The surface this binder covers lies on large ribosomal subunit protein uL10 from an actinomycete. It joins three elements: one side of the target's first helix, a second helix with a greasy stripe and a basic end, and a short strand running into a lysine-bearing loop. The binder is a 63-residue minibinder made of helices. No experiment stands behind what follows: the structures are modelled, and every verdict on binding is a prediction based on how a modelled interface scores.

Target sequence: MARPEKVAKMENIRASFLNNSVVFLTDFAGLSVEEISNLRSSLKEKGADYKVLKNTLTLLAIKDTDYEALSRFIVGPVAAAFTSGDAMAIAKELVAYARQNPKLKLKAGYMEGRVLDANAVKSVATLPPREVLLAKVMGSMRSPIYSLHSVLSGPYRKLTYALASIADAKSQAA

Starting binder: GYSKEEIIEYLEEYAEDYGFDKEDLEELIEAGISPDDIEFYFEMAEVNEELAENFIEYLKENQ

Modelled complex:
Amino acid sequence: MARPEKVAKMENIRASFLNNSVVFLTDFAGLSVEEISNLRSSLKEKGADYKVLKNTLTLLAIKDTDYEALSRFIVGPVAAAFTSGDAMAIAKELVAYARQNPKLKLKAGYMEGRVLDANAVKSVATLPPREVLLAKVMGSMRSPIYSLHSVLSGPYRKLTYALASIADAKSQAA
Amino acid sequence: GYSKEEIIEYLEEYAEDYGFDKEDLEELIEAGISPDDIEFYFEMAEVNEELAENFIEYLKENQ
């Protein structure tokens, strides 16, 4: 009897994923209702909708989409921040909130076709804008030092010498 | 925009799974709780009824 209602609920979840390009999954267990309300309002101000997801319906909603890769993170209590705007601003807000309130746990993210685990989301929160990051990477590409450990004795010396002579710069592997 | 009647009609079928009837929804709307907040409440109720009840009471107190 609940089939039409389940389809409608699933389609609402699917629309949230398909109408947005960025998703961050969180565990909100342990947050007070005031904390949840404040987080939801802060995310709304930055252009993200915060929604609580029913796991079984969410798994159906993302099936056969690019978001299916998030399925392994949809375990336990899950809420998601959806945005089509500035992913880094939302990641920064979530990380900052989790630092002030450790009961909020980051689970995963999805952006630019890639699934991010919790540590990767935290790393994204510290990155400059993509344009600035690209410029910094190009400027840093002048550090071509290669590890001297690639010059080894034994049967691998021929390959190691070939790689070393091609790579004039050396990396400083520990 | 959506009229009050349209909002109630949309939410009423959703709400029956959580034990809410039309009068319950009218009470929430009259208390100034937005349709978005009511939908969030139902999402929470799917996974944690106690938290959802605390959330809706919090919203009523802060209108």
């Amino acid at each position: 009897m609940a089939r039409p209602e389940k389809v409608a609920k699933m389609e609402n979840i699917r629309a949230s994923f398909l109408n947005n390009s960025v998703v961050f999954l969180t565990d909100f267990a342990g947050l007070s209702v005031e904390e949840i309300s404040n987080l939801r309002s802060s995310l709304k101000e930055k252009g993200a909708d915060y929604k609580v997801l029913k796991n079984t319906l969410t798994l159906l909603a993302i099936k056969d989409t690019d978001y299916e890769a998030l399925s392994r993170f949809i375990v336990g209590p899950v809420a998601a921040a959806f945005t089509s705007g500035d992913a880094m601003a939302i990641a920064k807000e979530l990380v900052a909130y989790a630092r002030q309130n450790p009961k909020l746990k980051l689970k995963a993210g999805y952006m630019e076709g890639r699934v991010l685990d919790a540590n990767a989301v935290k790393s994204v929160a510290t990155l400059p804008p993509r344009e600035v990051l690209l410029a910094k990477v190009m400027g840093s590409m002048r550090s071509p030092i290669y590890s001297l450990h690639s010059v080894l004795s034994g049967p691998y010396r021929k390959l190691t010498y070939a790689l070393a002579s091609i790579a004039d710069a050396k990396s400083q592997a520990a | 925009g959506y009229s009050k009647e349209e909002i109630i009609e949309y939410l009423e079928e959703y709400a029956e799974d959580y034990g809410f009837d039309k009068e319950d929804l009218e009470e929430l709307i009259e208390a100034g709780i937005s349709p978005d907040d009511i939908e969030f409440y139902f999402e929470m109720a799917e996974v944690n009824e106690e938290l959802a009840e605390n959330f809706i009471e919090y919203l009523k107190e802060n209108q």

In the starting model, the binder's helix 1 faces Glu5, Lys9 and Asn12 of the target. Helix 3 covers Ile36, Arg40, Lys51, Val52 and Lys54, and helix 4 lies along Phe28, Val33 and Ile36. Each mutant below is built on the best design so far and replaces it only if it is predicted to bind better.

## Mutant 1: positions 17, 40, 44 and 47

The mutations are Asp17His, Phe40Val, Met44Leu and Val47Trp. In the starting binder, Asp17 forms a salt bridge with the target's Lys9, though it also sits near the like-charged Glu5. Phe40 spreads over Ile36, Arg40, Tyr50, Lys51 and Val52, while Met44 and Val47 both rest on Val52.

The mutant falls far behind in the prediction, and the start remains the best design so far. The model finds no trustworthy pose, so there are no new contacts to read. One likely factor is size: valine is much smaller than phenylalanine and can cover less of that five-residue patch.

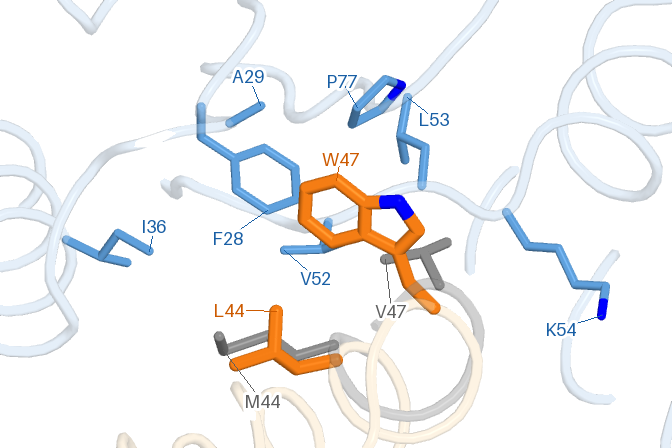
Val47Trp and Met44Leu laid onto the earlier pose, with the old side chains gray, the new ones orange and target residues, including Ile36, Val52 and Lys54, blue. Throughout, dashed lines are the polar contacts of just the one model drawn; the description keeps to bonds found in a majority of the models.

## Mutant 2: positions 39, 40 and 55

This one combines Glu39Ala, Phe40Ile and Phe55Tyr. Glu39 only grazes the target's Asn12, Phe40 is the broad helix 3 contact described above, and Phe55, on helix 4, leans on Val33.

Predicted binding is greatly reduced, so nothing is carried forward. Again no dependable pose emerges. Isoleucine is greasy but lacks an aromatic ring, which may be what the Phe40 site misses, although the three mutations cannot be separated here.

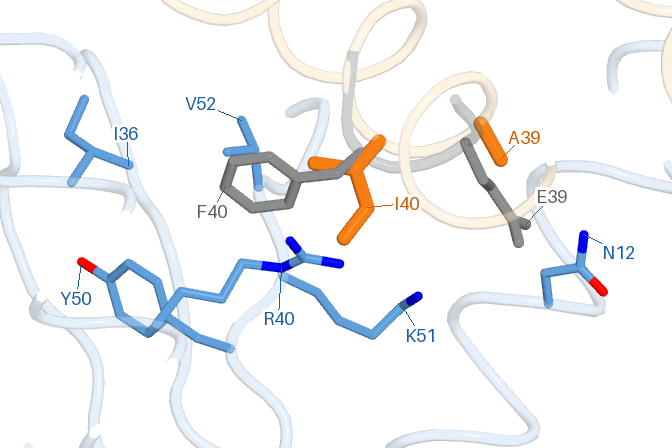
Phe40Ile and Glu39Ala laid onto the earlier pose, near the target's Asn12, Ile36, Arg40, Tyr50, Lys51 and Val52.

## Mutant 3: positions 15, 43, 44 and 46

The mutations are Ala15Met, Glu43Gln, Met44Ile and Glu46Asp. Ala15 has no lasting contact with the target. Glu43 makes a salt bridge with Lys51, and its side chain hydrogen-bonds to the backbone of Val52. Met44 rests on Val52, and Glu46 bridges to both Lys9 and Lys54.

The mutant comes out ahead in the prediction, and all four mutations are carried forward. Gln43 keeps the hydrogen bond to Val52 but gives up the salt bridge. Asp46 still pairs with Lys9, and its backbone now hydrogen-bonds to Lys54. Ile44 touches Val52 only lightly, and Met15 touches nothing. Overall, the contacts do not explain the gain.

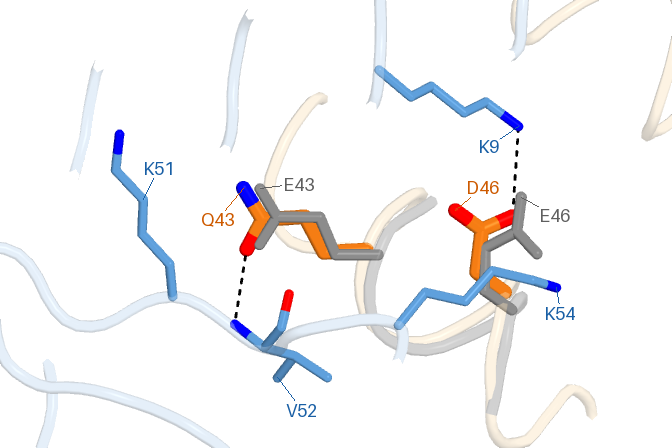
Glu43Gln and Glu46Asp beside the target's Lys9, Lys51, Val52 and Lys54.

## Mutant 4: positions 10, 13, 18 and 44

Here the mutations are Tyr10Leu, Glu13Asp, Tyr18Ala and Ile44Val. In the best design so far, Tyr10 has no steady partner, Glu13 lies against the target's Glu5, Tyr18 brushes Lys9, and Ile44 lightly touches Val52.

The mutant scores below the best design so far, which stays in place. Its pose is too uncertain to show what the new residues do. Asp13 would still carry a negative charge towards Glu5, so no relief is expected there, but this does not account for the drop.

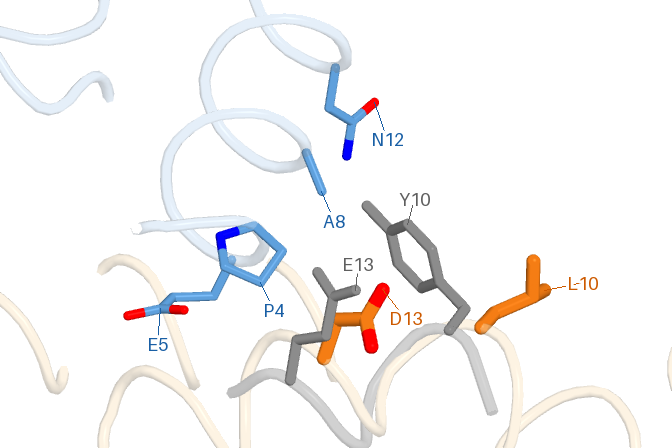
Glu13Asp and Tyr10Leu laid onto the earlier pose, near the target's Pro4, Glu5, Ala8 and Asn12.

## Mutant 5: positions 13, 51 and 55

The mutations are Glu13Pro, Leu51Met and Phe55Tyr. Glu13 sits against Glu5, another acid. On helix 4, Leu51 nestles among the target's Phe28, Val33 and Ile36, and Phe55 rests on Val33.

The predicted effect is positive and large, making this the new best design so far, with all three mutations kept. Pro13 now lies against Ala8, while Met51 and Tyr55 hold the same partners as the residues they replace. Removing a negative charge that faced Glu5 probably helps, though the trial does not isolate that mutation. Phe55Tyr also appears in the failed second mutant, so its effect seems to depend on its company.

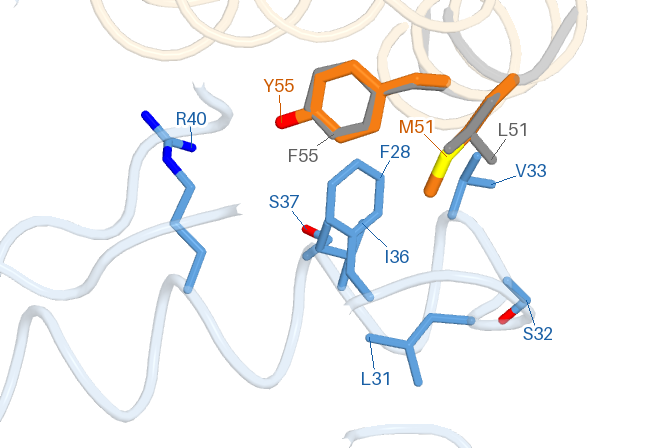
Leu51Met and Phe55Tyr near the target's Phe28, Val33, Ile36 and neighboring residues.

## Mutant 6: positions 7, 17 and 44

This mutant carries Ile7Val, Asp17Glu and Ile44Met. Ile7 does not touch the target, Asp17 pairs with Lys9 while sitting close to Glu5, and Ile44 grazes Val52.

It comes out behind in the prediction, so the best design so far is unchanged. Glu17 keeps the salt bridge with Lys9 and no longer crowds Glu5. Met44 reaches both Ile36 and Val52, the binder's Asp36 gains a salt bridge with the target's Lys44, and Tyr55 reaches Ser37. Against that, Val47 loses Lys54 and Met51 loses Val33. With gains and losses mixed, the contacts give no clear reason.

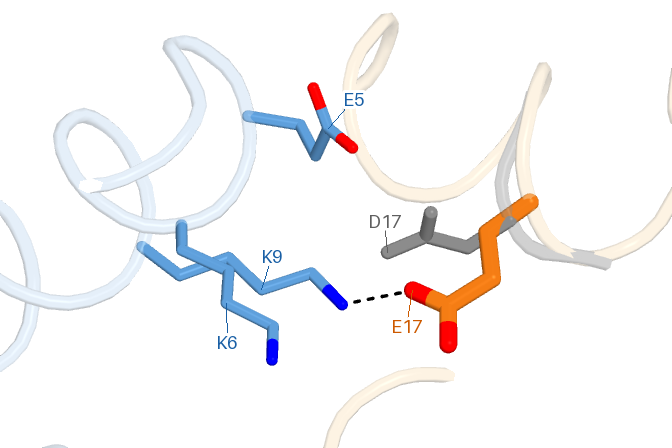
Asp17Glu beside the target's Glu5, Lys6 and Lys9.

## Mutant 7: positions 36, 43 and 54

The mutations are Asp36Gln, Gln43Ile and Asn54Phe. Asp36 hydrogen-bonds through its backbone to the target's Arg40. Gln43 lies on Lys51 and Val52, with its side chain bonded to the Val52 backbone. Asn54 rests against Val33.

This combination is expected to hurt badly, and it is dropped. The model cannot place it with confidence. A plausible reason is that isoleucine's side chain cannot form hydrogen bonds, so the link to Val52 would be lost.

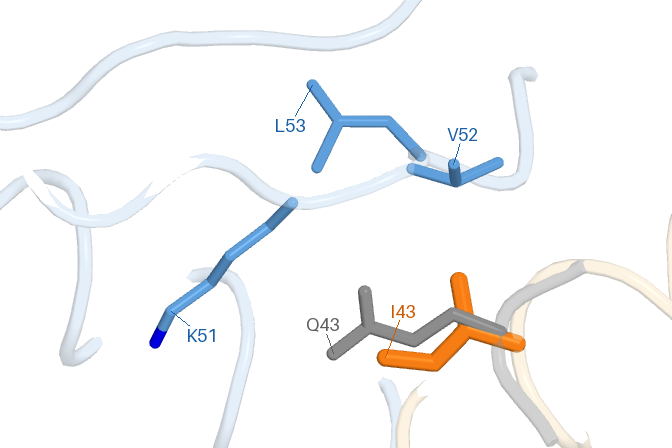
Gln43Ile laid onto the earlier pose, near the target's Lys51, Val52 and Leu53.

## Mutant 8: positions 14, 16 and 44

Tyr14Glu, Glu16Asp and Ile44Val come together. Tyr14 covers Lys9 and hydrogen-bonds to Asn12, Glu16 sits near the like-charged Glu5, and Ile44 has its slight touch on Val52.

Predicted binding drops sharply, and the best design so far stands. Glu14 still lies against Lys9 but loses the bond to Asn12. Asp16 has no steady contact, and Val44 behaves like Ile44. Further along helix 3, Asp46 loses its backbone bond to Lys54, and Val47 loses its contact there. The missing tyrosine ring and hydrogen bond may account for part of the fall.

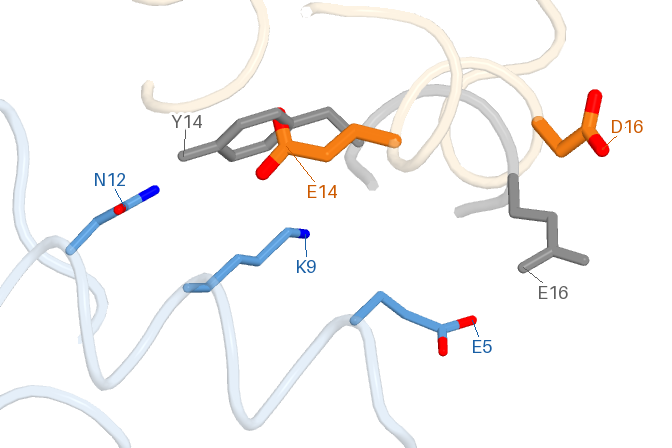
Tyr14Glu and Glu16Asp beside the target's Glu5, Lys9 and Asn12.

## Mutant 9: positions 43, 51 and 58

The mutations are Gln43Trp, Met51Val and Tyr58Arg. Gln43 holds the Val52 backbone, Met51 fills the space between Phe28, Val33 and Ile36, and Tyr58 lies over Val33, Glu34 and Ser37 at the far end of helix 4.

The mutant scores far below the best design so far and is set aside. No reliable pose comes back. Valine is shorter than methionine, so position 51 may cover less of its greasy surroundings, but any of the three mutations could be responsible.

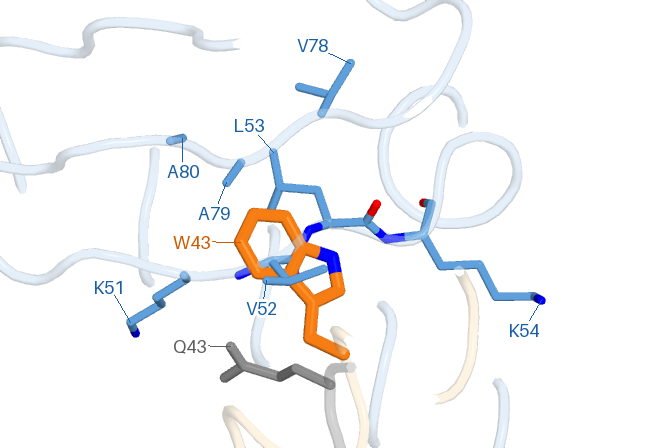
Gln43Trp laid onto the earlier pose, near the target's Lys51, Val52, Lys54 and Val78.

## Mutant 10: positions 16, 29 and 54

This set is Glu16Ile, Ile29Leu and Asn54Arg. Glu16 sits near the target's Glu5, Ile29 on helix 2 is away from the interface, and Asn54 rests on Val33.

Predicted binding is improved, and the three mutations join the best design so far. Ile16 now just brushes Glu5, Leu29 still has no partner, and Arg54 remains against Val33. Replacing an acid near Glu5 with an uncharged residue is a reasonable explanation, though an unproven one, since the mutations arrive together.

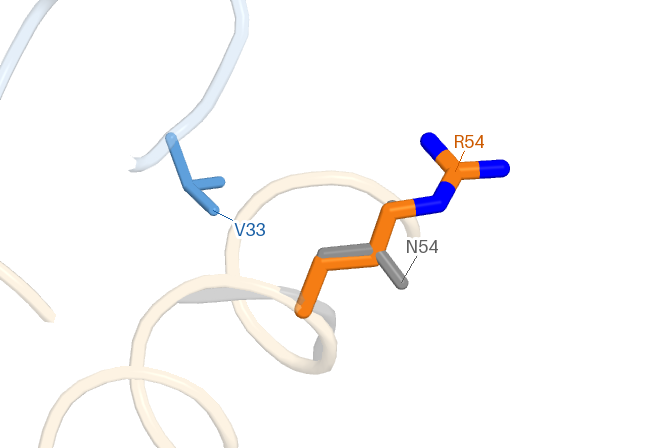
Asn54Arg beside the target's Val33.

## Mutant 11: positions 13, 43, 47 and 58

The mutations are Pro13Lys, Gln43Tyr, Val47Phe and Tyr58His. Pro13 touches Glu5 and Ala8, Gln43 bonds to the Val52 backbone, Val47 lies on Val52 and Lys54, and Tyr58 covers Val33, Glu34 and Ser37.

The prediction puts this mutant far behind, so all four mutations are discarded. The pose is not dependable enough to read. Phenylalanine is much bulkier than valine and may not fit at position 47, where tryptophan also appears in a failed mutant.

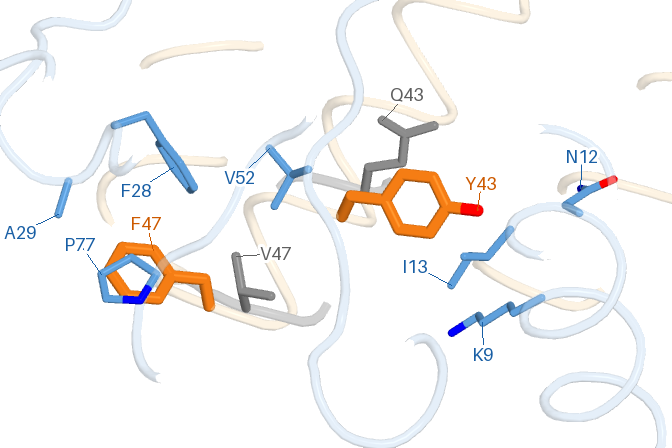
Val47Phe and Gln43Tyr near the target's Lys9, Asn12, Phe28 and Val52.

## Mutant 12: positions 16, 44, 46 and 54

Ile16Glu, Ile44Met, Asp46Glu and Arg54Asn restore four residues of the starting binder. In the best design so far, Ile16 brushes Glu5 and Ile44 brushes Val52. Asp46 pairs with Lys9 and bonds through its backbone to Lys54, and Arg54 rests on Val33.

The predicted effect is strongly negative, and the best design so far holds. Glu46 does gain salt bridges with both Lys9 and Lys54, Met44 reaches Ile36, Asp36 pairs with the target's Lys44, and Tyr55 reaches Ser37. Asn54 stays on Val33, but Val47 loses Lys54 and Met51 loses Val33. Glu16 again puts like charge beside Glu5, a probable part of the cost. Extra salt bridges evidently do not guarantee a better prediction.

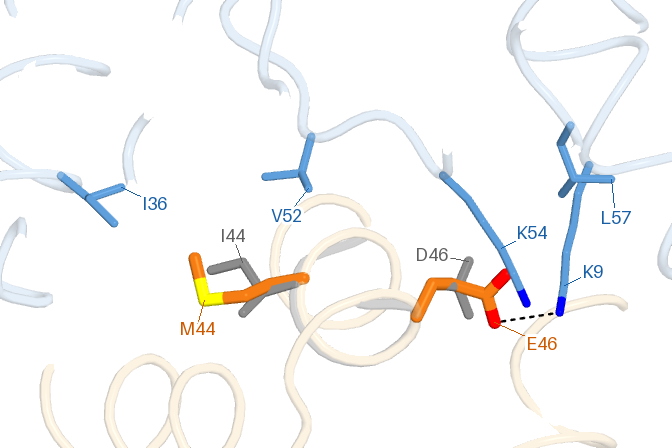
Asp46Glu and Ile44Met near the target's Lys9, Ile36, Val52 and Lys54.

## Mutant 13: positions 7, 20 and 56

The mutations are Ile7Val, Phe20Met and Ile56Leu. None of the three original residues has a steady contact with the target.

Predicted binding is essentially unchanged, so the best design so far is kept. The new residues do not reach the target either. Swapping one greasy side chain for another away from the interface would be expected to matter little.

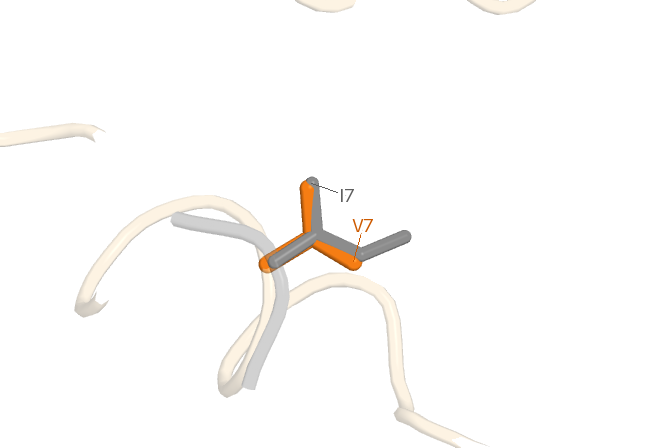
Ile7Val, with no target residue close enough to be drawn.

## Mutant 14: positions 18, 46 and 51

Tyr18Lys, Asp46Ser and Met51Glu are combined. Tyr18 grazes Lys9, Asp46 pairs with Lys9 and also contacts Lys54, and Met51 lies among Phe28, Val33 and Ile36.

The mutant is predicted to bind far less well and is not adopted. Glu51 keeps only Val33, Ser46 retains the backbone bond to Lys54 but not the salt bridge, and Lys18 finds no partner. Elsewhere, Tyr14 gains a hydrogen bond to Asn12, Asp17 moves away from Glu5, and Arg54 loses Val33. A charged glutamate is probably a poor match for the greasy site that Met51 occupies.

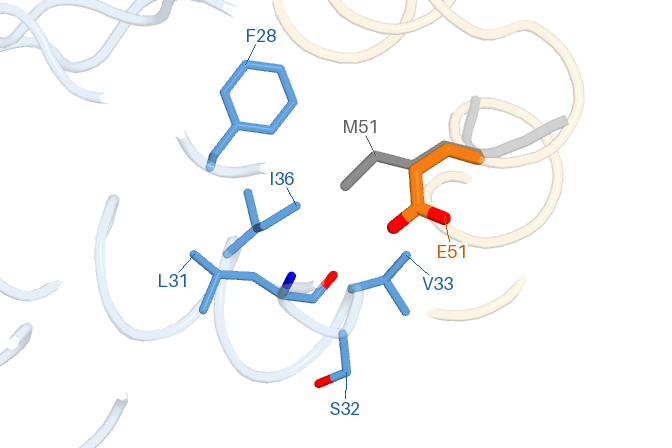
Met51Glu near the target's Phe28, Leu31, Ser32, Val33 and Ile36.

## Mutant 15: positions 13, 17, 37 and 51

The mutations are Pro13Phe, Asp17Gly, Asp37Thr and Met51Arg. Pro13 lies on Glu5 and Ala8, Asp17 pairs with Lys9, Asp37 pairs with the target's Arg40, and Met51 holds its greasy site.

It lands far behind in the prediction, leaving the best design so far in place. No pose can be trusted. Two acids that pair with basic target residues are gone, which likely weakens the charge match, though the other two mutations may also contribute.

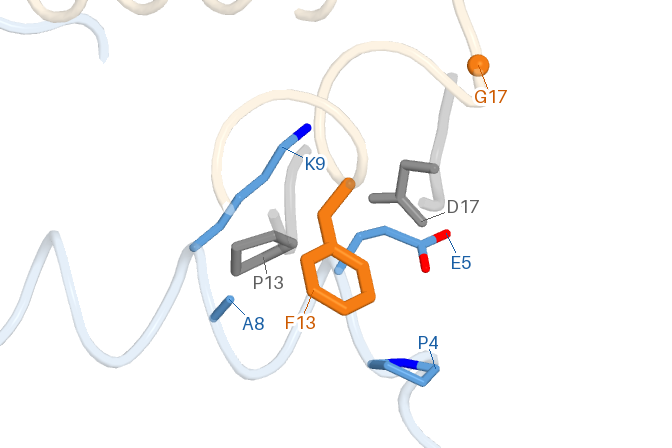
Pro13Phe and Asp17Gly near the target's Pro4, Glu5, Ala8 and Lys9.

## Mutant 16: positions 16, 40, 46 and 55

This mutant has Ile16Leu, Phe40Val, Asp46Glu and Tyr55Leu. Ile16 brushes Glu5, Phe40 covers its five-residue patch, Asp46 contacts Lys9 and Lys54, and Tyr55 rests on Val33.

A large loss is predicted, and none of the mutations is retained. The binding mode is left unresolved. As in the first mutant, the smaller Val40 would be expected to leave part of the patch uncovered.

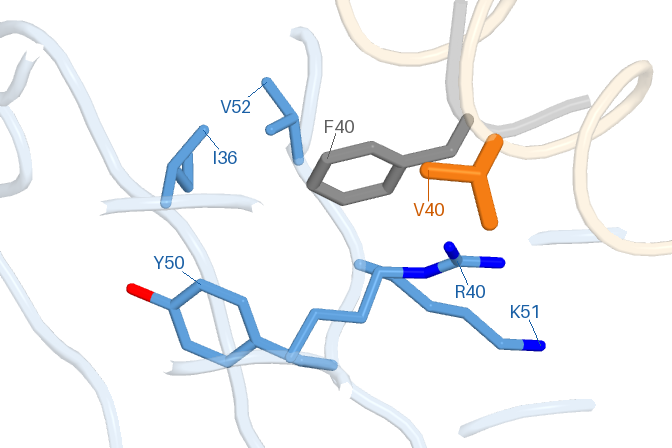
Phe40Val laid onto the earlier pose, near the target's Ile36, Arg40, Tyr50, Lys51 and Val52.

## Mutant 17: positions 10, 40 and 47

The mutations are Tyr10Asn, Phe40Arg and Val47Phe. Tyr10 grazes Asn12, Phe40 is the central helix 3 contact, and Val47 lies on Val52 and Lys54.

The mutant is expected to bind much worse, so the best design so far survives. Once more, the model offers no firm pose. An arginine at binder position 40 would bring positive charge towards the target's Arg40 and Lys51, a likely source of repulsion.

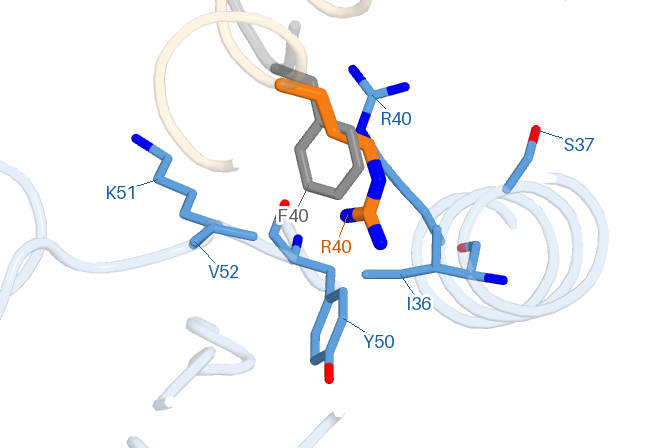
Phe40Arg laid onto the earlier pose, near the target's Ile36, Arg40, Tyr50, Lys51 and Val52.

## Mutant 18: positions 17, 18 and 54

Here Asp17Gly, Tyr18Trp and Arg54Ala are combined. Asp17 pairs with Lys9, Tyr18 grazes the same lysine, and Arg54 lies against Val33.

Predicted binding is much reduced, and the best design so far is not replaced. The whole binder shifts on the target. Neither Gly17 nor Trp18 keeps a steady contact, and Ala54 barely reaches Val33. Glycine has no charge to pair with Lys9, which probably contributes.

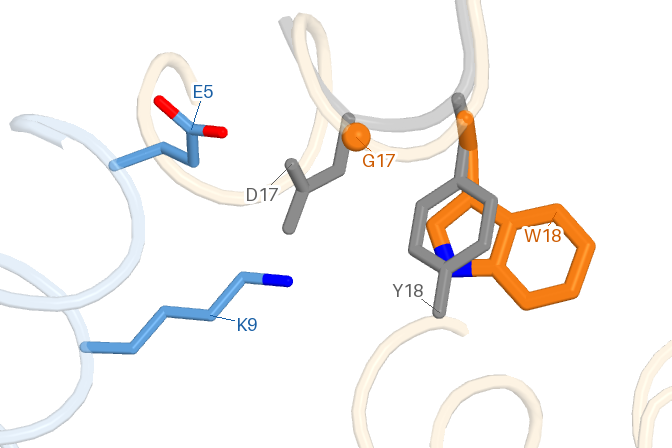
Asp17Gly and Tyr18Trp beside the target's Glu5 and Lys9.

## The final design

The overall best is the tenth mutant, which adds Glu16Ile, Ile29Leu and Asn54Arg to the mutations kept from the third and fifth. It is predicted to bind far better than the starting binder, and its modelled interface is confident.

Final binder: GYSKEEIIEYLEPYMIDYGFDKEDLEELLEAGISPDDIEFYFQIADVNEEMAERYIEYLKENQ

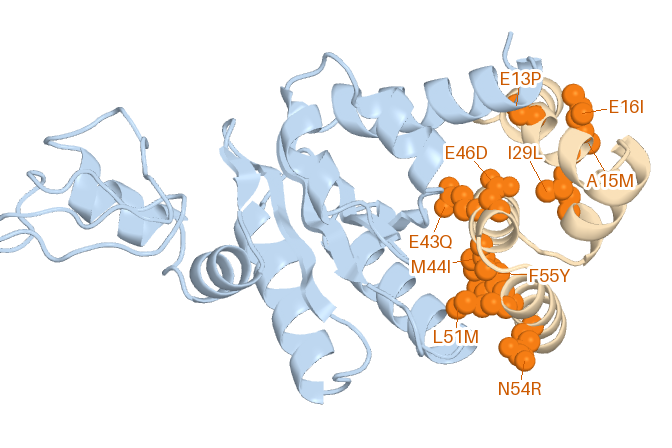
The whole final complex, with the target pale blue, the binder pale orange and the side chains that differ from the start shown as orange spheres.

## What this target wants from a binder

The predictions favor a large aromatic residue at binder position 40, over the target's Ile36, Arg40, Tyr50, Lys51 and Val52. Every mutant with valine, isoleucine or arginine there falls far behind, always alongside other mutations. Beside it, position 43 favors glutamine, which can hydrogen-bond to the Val52 backbone, and position 47 favors a small valine over phenylalanine or tryptophan.

On helix 4, position 51 favors an uncharged, flexible side chain such as methionine against Phe28, Val33 and Ile36. Valine, glutamate and arginine all appear there in losing mutants. Tyrosines at 55 and 58 suit the ground around Val33, and arginine at 54 belongs to the best set.

Acids suit the basic spots: Asp17 and Asp46 near Lys9, and Asp37 near the target's Arg40. Near Glu5, the better designs replace acids with proline at 13 and isoleucine at 16. Tyr14 is best left over Lys9.

What to avoid, then, is shrinking or charging position 40, charging position 51, enlarging position 47, and placing acids at 13 and 16. Because mutations were nearly always tested in groups, these remain predicted preferences rather than proven effects of single residues.